Substitutions in a nanobody directed at a DUF2249 domain-containing protein

The target is a DUF2249 domain-containing protein from Gammaproteobacteria.

Target sequence: MCKEIILDVHEMQSPEPMEVVMKGLENLKQGEYLRMLHRMQPFPLYDILLDNGFRYKVTDGEYGFDIYMWFAKDKKTGELIKSLI

Starting nanobody, numbered sequentially and not by an antibody scheme: QVQLVESGGGSVQAGGSLRLSCAASGSTYRFKAMAWFRQAPGKGREGVAVINEYTYYADAVKGRFTISQDNAKNTLYLQMNSLKPEDTAMYYCAASPFRFRMDSISKADFFTYWGQGTQVTVSS

Backbone model:
């Protein structure tokens, strides 16, 4: 169905998590979503996501926070992610 | 495959001018922003100028440096006038496929493509 791409950055130090997620977003395709496993919330990322046609959802995660990211126009992926919480 | 290659660096006396160029190849039509960063020995990398829909400059270079690019985003330029010894650094060309608001010039993390740098040395 939708493809999950995991970005495990929980042991990385700045700026590596941002570099990883930016590359993930550049490569993201319709029907895919990113799930970033992070120790902290990457607040500077959120405006970039909204400005570039993405949506995101933050949940509690194993290492602190999981940040889900997908194309705003990909309604099926968005509906799937909302059903996963 | 994106490549960024800087040129135009060199040695110049204080008060002089240099023009840096950055040749970009690959899927360059996807760039939403391009920038020049610099790094002096023993210091962190700092933003110098960014161009997207607008141009942004670090306070230290305002009025002396001008960033520009061609319409195809294949070549980025930095015209550097009234150079000072404090401008001595390795200068890096950078690009991003993402839009972002610039309220500060120091957003290196948002640039995903980088050149290898060109050295600028300004002597007294």
């Amino acid at each position: 169905m939708c493809k999950e791409i995991i970005l495990d950055v929980h042991e990385m130090q700045s700026p590596e998590p941002m570099e990883v997620v930016m590359k993930g977003l550049e490569n993201l395709k319709q029907g895919e979503y990113l799930r970033m496993l992070h120790r902290m919330q990457p607040f500077p990322l959120y405006d970039i996501l909204l400005d570039n046609g993405f949506r995101y959802k933050v949940t509690d995660g194993e290492y602190g926070f999981d940040i889900y990211m997908w194309f705003a126009k990909d309604k099926k992926t968005g509906e799937l992610i909302k059903s996963l919480i | 495959q994106v490549q960024l290659v800087e040129s135009g660096g060199g040695s110049v006396q204080a008060g002089g001018s240099l023009r840096l160029s950055c040749a970009a190849s690959g899927s360059t039509y996807r760039f939403k922003a391009m920038a020049w960063f610099r790094q002096a020995p023993g210091k962190g990398r700092e933003g110098v100028a960014v161009i997207n829909e607008y141009t942004y400059y670090a306070d230290a270079v305002k009025g002396r440096f001008t960033i520009s690019q061609d319409n195809a985003k294949n070549t980025l330029y930095l015209q550097m006038n009234s150079l000072k010894p404090e401008d001595t650094a390795m200068y890096y060309c950078a690009a991003s496929p993402f839009r972002f608001r610039m309220d500060s010039i120091s957003k290196a993390d948002f640039f995903t493509y980088w050149g290898q740098g060109t050295q600028v040395t300004v002597s007294s």

All structures and effects described here are computed, and none is measured by experiment.

The first step gives the binder histidine in place of Phe98 and tryptophan in place of Tyr113. Phe98 lies against target Met22, Leu25, Glu26 and Asn52, and Tyr113 hydrogen-bonds to Glu26. With these CDR3 substitutions, the complex is predicted to be much less stable. The variant cannot be placed reliably on the target, which suggests that at least one original ring helps anchor the binder. Both are retained.

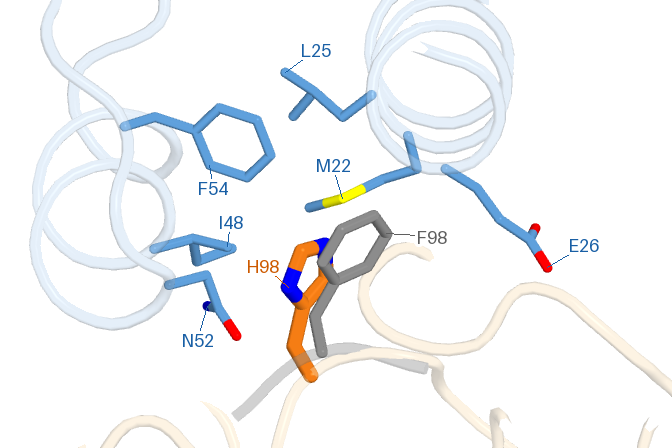
Histidine in place of Phe98, overlaid on the earlier pose, with the old side chain gray, the new one orange and target Met22, Leu25, Glu26, Ile48, Asn52 and Phe54 blue. Throughout, dashed lines are the polar contacts of just the one model drawn; the description keeps to bonds found in a majority of the models.

The second step puts valine in place of Pro97, which touches target Glu26, and leucine in place of Thr112, which touches target Met22. Set against the starting design, this CDR3 variant has superior predicted binding and is carried forward. Val97 keeps the Glu26 contact, while Leu112 reaches Lys23 as well as Met22. The longer reach may help, although the valine could equally be responsible.

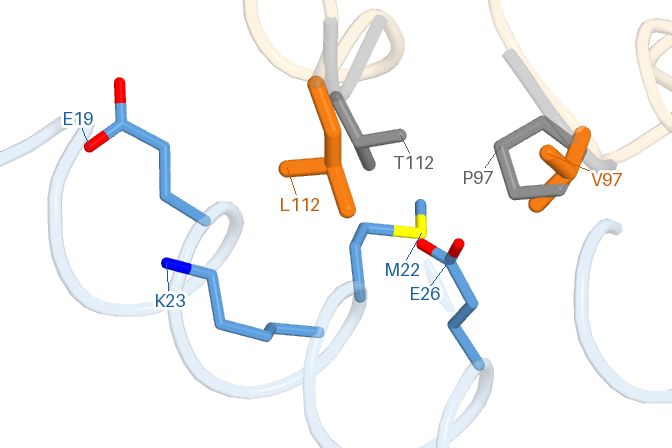
Leucine in place of Thr112 and valine in place of Pro97, with target Glu19, Met22, Lys23 and Glu26.

The third step puts glycine in place of the binder's Asn52, a CDR2 residue with no lasting contact, and tyrosine in place of CDR3 Phe110, which meets target Met18, Met22 and Ile48. The computed verdict is stabilizing, and both are kept. Gly52 stays clear of the target, and Tyr110 touches only Met18 and Ile48, so the contacts do not explain the gain.

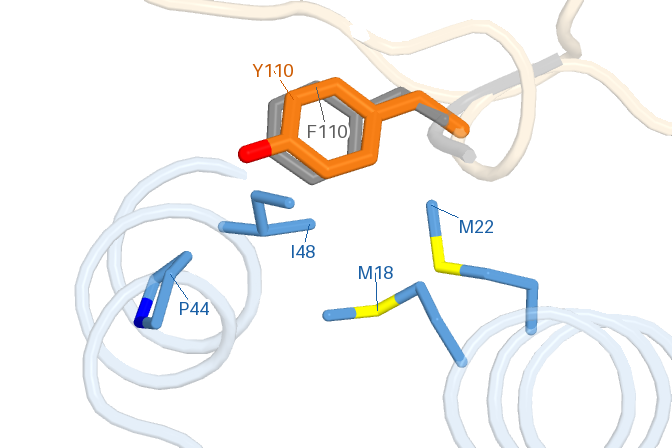
Tyrosine in place of Phe110, with target Met18, Met22, Pro44 and Ile48.

The fourth step puts lysine in place of Arg99 and glutamate in place of Asp109, both in CDR3. Arg99 touches target Asp51 and makes a backbone hydrogen bond to target Asn52, while Asp109 meets target Pro15 and Met18. The variant's modelled hold is stronger, making it the best design so far. Those contacts persist, Glu109 adds target Glu19, and binder Arg101 gains a salt bridge to target Asp47. Since Glu109 and Glu19 share a charge, the benefit may come indirectly, through that bridge.

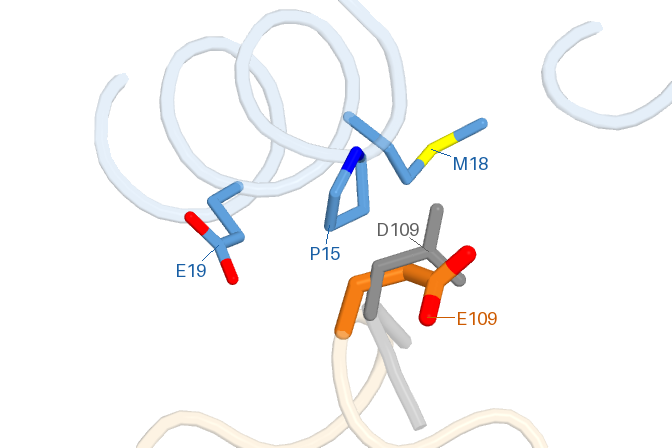
Glutamate in place of Asp109, with target Pro15, Met18 and Glu19.

The fifth step, again in CDR3, puts proline in place of Phe100, tryptophan in place of Tyr110 and glycine in place of Leu112. On the target, Phe100 touches Met22 and Ile48, Tyr110 touches Met18 and Ile48, and Leu112 spans Met22, Lys23 and Glu26. The predicted outcome is a greatly destabilized complex, and the variant is dropped. Trp110 covers Met18, Met22 and Ile48, but Pro100 and Gly112 lose touch with the target. Proline and glycine may also disturb the loop's shape.

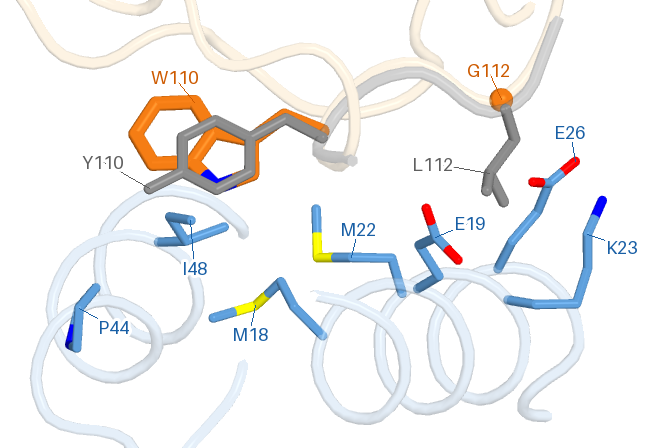
Tryptophan in place of Tyr110 and glycine in place of Leu112, with target Met18, Glu19, Met22, Lys23, Glu26, Pro44 and Ile48.

The sixth step puts tryptophan in place of Phe100, lysine in place of Arg101 and isoleucine in place of Leu112. Phe100 and Leu112 share target Met22, and Arg101 forms salt bridges with target Asp47 and Asp51. If the binder acquires these substitutions, the complex is expected to be far less stable, so none is kept. Trp100 only grazes Ile48, Lys101 only grazes Asp51, and Ile112 loses Lys23. The missing salt bridges are a plausible cause, alongside poorer packing.

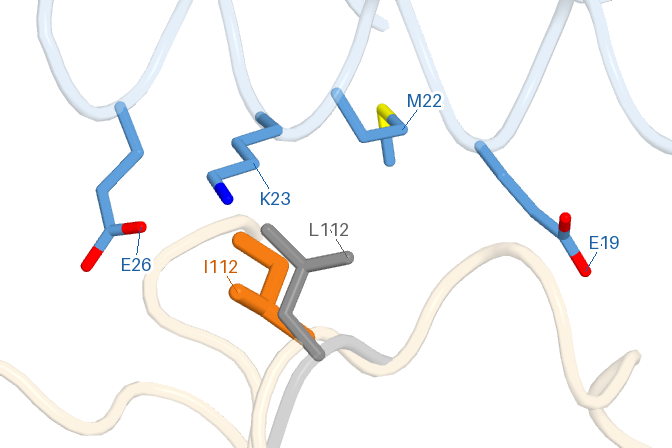
Isoleucine in place of Leu112, with target Glu19, Met22, Lys23 and Glu26.

The seventh step puts isoleucine in place of Phe98 and glycine in place of Glu109. Phe98 sits among target Met22, Leu25, Glu26, Asn52 and Phe54, and Glu109 rests on target Pro15, Met18 and Glu19. Compared with the best design so far, predicted binding is far inferior, and the variant is discarded. No dependable bound arrangement emerges. The first step also removes Phe98 and ends this way, implicating that ring without isolating it.

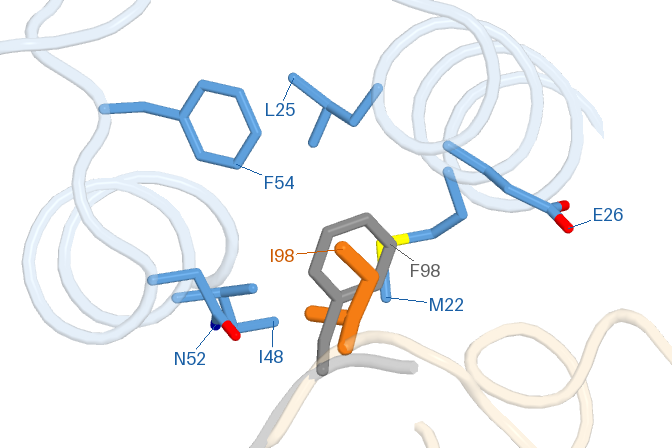
Isoleucine in place of Phe98, with target Met22, Leu25, Glu26, Ile48, Asn52 and Phe54.

The eighth step puts leucine in place of both Glu109 and Tyr110, which share target Met18, and alanine in place of Leu112, which spans target Met22, Lys23 and Glu26. The computed verdict is strongly destabilizing, and nothing is adopted. Leu109 retains only Met18, and Leu110 and Ala112 hardly reach the target. Binder Phe100 also loses Met22, and binder Arg101 loses target Asp47, suggesting that the smaller side chains let the wider loop shift.

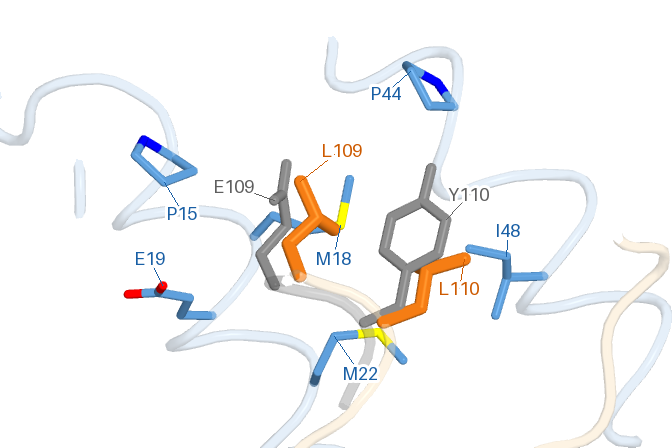
Leucine in place of Glu109 and Tyr110, with target Pro15, Met18, Glu19, Met22, Pro44 and Ile48.

The ninth step puts lysine in place of Arg101, arginine in place of Glu109 and methionine in place of Leu112. Arg101 pairs with the target's aspartates, and the others line the helix bearing Met18 and Met22. The modelled hold is much weaker, and the variant is set aside. Arg109 keeps target Pro15 and Met18, Met112 only brushes Met22 and Glu26, and Lys101 again forms no salt bridge. Arginine's longer, forked side chain may span Asp47 and Asp51 where lysine cannot.

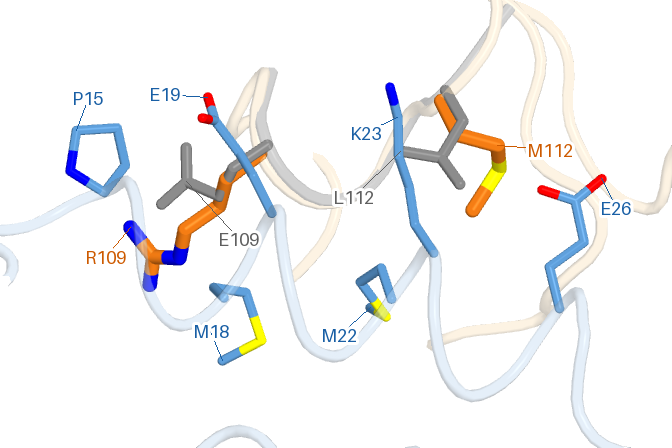
Arginine in place of Glu109 and methionine in place of Leu112, with target Pro15, Met18, Glu19, Met22, Lys23 and Glu26.

The tenth step puts leucine in place of Phe100, glutamate in place of Asp103 and glutamine in place of Leu112. Phe100 and Leu112 both rest on target Met22, while Asp103, also in CDR3, has no lasting contact. The predicted outcome is a stabilized complex, and all are carried forward. Leu100 only grazes target Ile48, Glu103 stays free, and Gln112 touches only target Glu26. Binder Tyr110 gains Met22, while binder Lys99 loses target Asp51. The tyrosine may sit better, but the contacts offer no clear explanation.

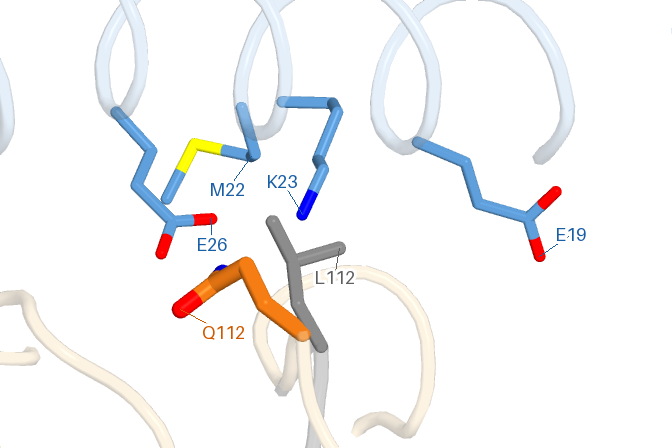
Glutamine in place of Leu112, with target Glu19, Met22, Lys23 and Glu26.

The eleventh step puts arginine in place of Met102, phenylalanine in place of Tyr110 and leucine in place of Gln112. Within CDR3, Met102 has no steady partner, Tyr110 covers target Met18, Met22 and Ile48, and Gln112 meets target Glu26. With these substitutions the complex is expected to be less stable, and they are dropped. Arg102 stays free, Phe110 keeps the tyrosine's partners, and Leu112 regains Met22 and Lys23. The loss is unexplained by the contacts, which actually broaden.

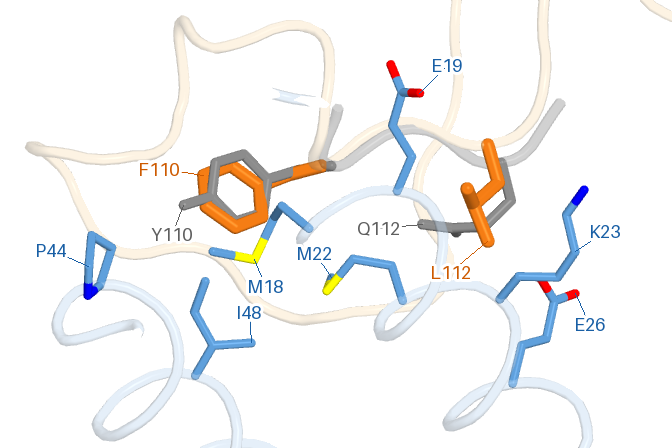
Phenylalanine in place of Tyr110 and leucine in place of Gln112, with target Met18, Glu19, Met22, Lys23, Glu26, Pro44 and Ile48.

The twelfth step puts glycine in place of Arg30, threonine in place of Lys99 and methionine in place of Arg101. Arg30, in CDR1, forms a salt bridge with target Glu26, Lys99 bonds to target Asn52, and Arg101 bridges target Asp47 and Asp51. Against the best design so far, predicted binding is inferior, and the variant is not kept. Thr99 preserves the backbone hydrogen bond, but Gly30 loses contact and Met101 only skims Ile48 and Asp51. Lost charge pairing is the likely cost.

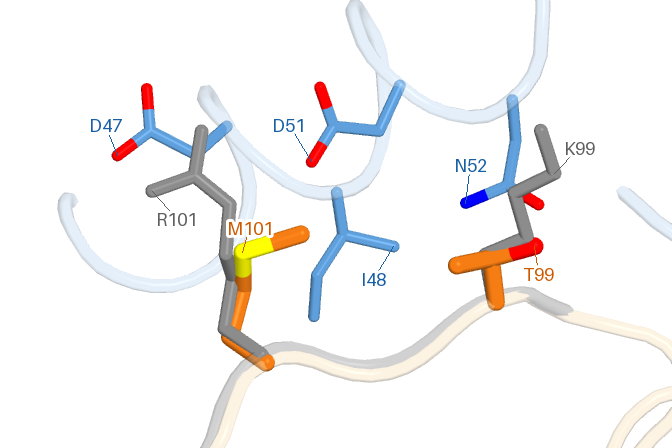
Methionine in place of Arg101 and threonine in place of Lys99, with target Asp47, Ile48, Asp51 and Asn52.

The thirteenth step puts leucine in place of Met34 in CDR1 and aspartate in place of Glu103 in CDR3, where neither original residue steadily touches the target. The computed verdict is about neutral, and the design stays as it is. Neither replacement engages the target, which probably explains the lack of effect. The result also suggests that Glu103 contributes little to the gain in the tenth step.

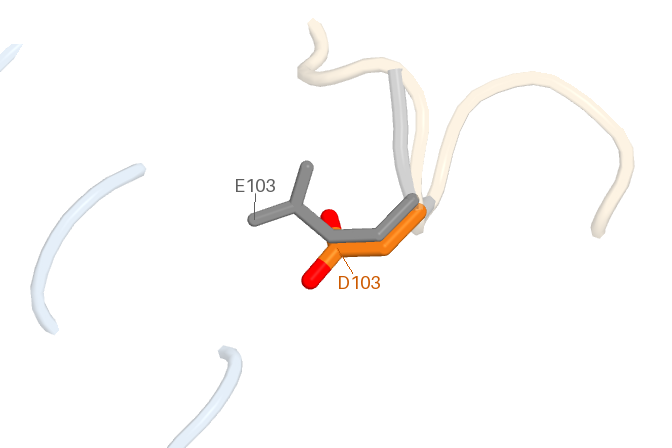
Aspartate in place of Glu103, with no target residue near enough to show.

The fourteenth step puts leucine in place of Phe98, whose target partners include Glu26 and Phe54, and asparagine in place of Arg101, the partner of target Asp47 and Asp51. The modelled hold is weaker, and neither is adopted. Leu98 keeps target Met22, Leu25 and Asn52 but loses Glu26 and Phe54, and Asn101 only brushes Asp47 and Ile48. Binder Lys99 now leans on target Asn52, apparently too little to offset the missing ring and salt bridges.

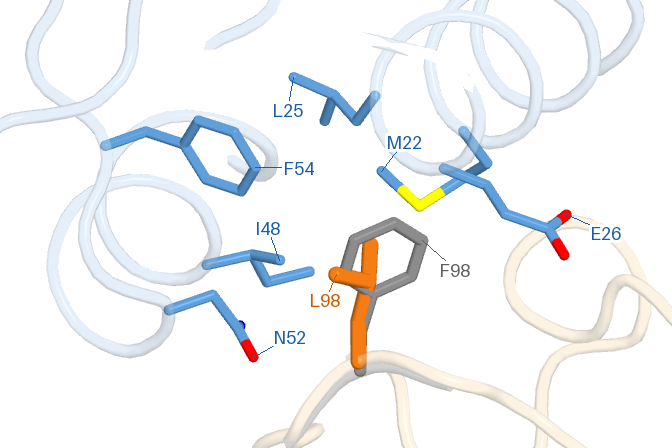
Leucine in place of Phe98, with target Met22, Leu25, Glu26, Ile48, Asn52 and Phe54.

The fifteenth step puts methionine in place of Leu100, lysine in place of Arg101 and alanine in place of Tyr113. On the target, Leu100 grazes Ile48, Arg101 bridges the aspartates, and Tyr113 hydrogen-bonds to Glu26. The predicted outcome is a greatly destabilized complex, and the variant is discarded. Met100 and Ala113 make no lasting contact, and Lys101 touches Asp47 without a salt bridge. Losing polar anchors on both target helices may account for the size of the drop.

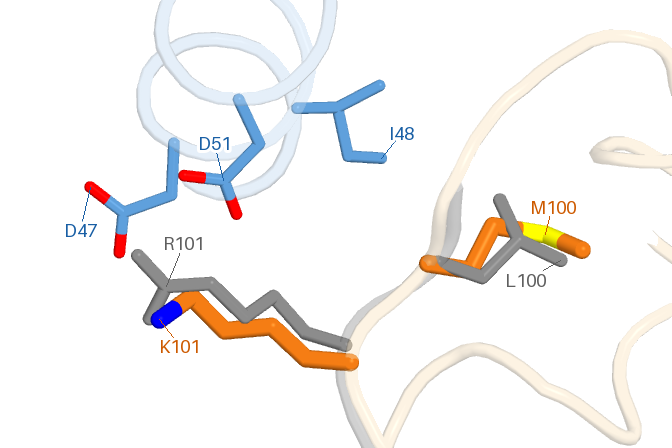
Lysine in place of Arg101 and methionine in place of Leu100, with target Asp47, Ile48 and Asp51.

The sixteenth step puts arginine in place of Lys99, which bonds to target Asn52, and tyrosine in place of CDR3 Ser104, which skims target Ile48. With these substitutions the complex is expected to be about as stable as before, and they are not kept. Arg99 adds a hydrogen bond to the backbone of target Asp51, and Tyr104 rests on target Pro44 and Asp47, hydrogen-bonding to the latter. Binder Phe98 loses target Phe54, however, which may cancel those additions.

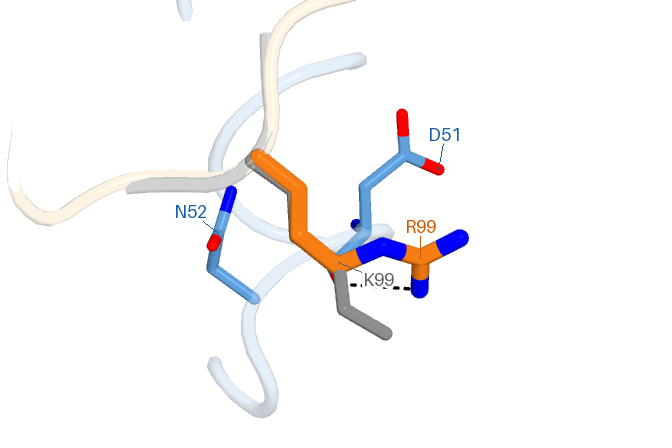
Arginine in place of Lys99, with target Asp51 and Asn52.

The best design overall comes from the tenth step and is predicted to bind far better than the starting nanobody. Its new residues are Gly52, Val97, Lys99, Leu100, Glu103, Glu109, Tyr110 and Gln112.

Final sequence: QVQLVESGGGSVQAGGSLRLSCAASGSTYRFKAMAWFRQAPGKGREGVAVIGEYTYYADAVKGRFTISQDNAKNTLYLQMNSLKPEDTAMYYCAASVFKLRMESISKAEYFQYWGQGTQVTVSS

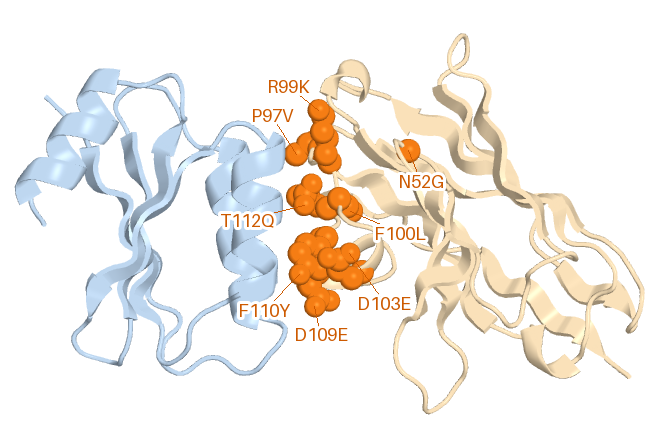
The final complex, with the target pale blue, the binder pale orange and the side chains that differ from the start as orange spheres.

The predictions favor a binder whose CDR3 covers the target's hydrophobic Met18, Met22, Leu25, Ile48 and Phe54 with aromatic rings and pairs with the acidic residues around them. Binder Phe98 and Tyr110 supply the rings, and Arg101 bridges target Asp47 and Asp51. Target Glu26 takes a hydrogen bond from binder Tyr113 and a salt bridge from binder Arg30, with Val97 and Gln112 alongside. Binder Glu109 covers target Pro15 and Met18, while position 99 keeps its backbone bond to target Asn52 as arginine, lysine or threonine.

Because substitutions always come in groups, these individual preferences remain inferences. The predictions disfavor variants that replace binder Phe98 or Tyr113, exchange Arg101 even for lysine, or cut position 112 down to glycine or alanine. They also give no reason to pursue extra contact for its own sake, since variants that enlarge the final design's footprint at position 104 or 112 bring no predicted gain.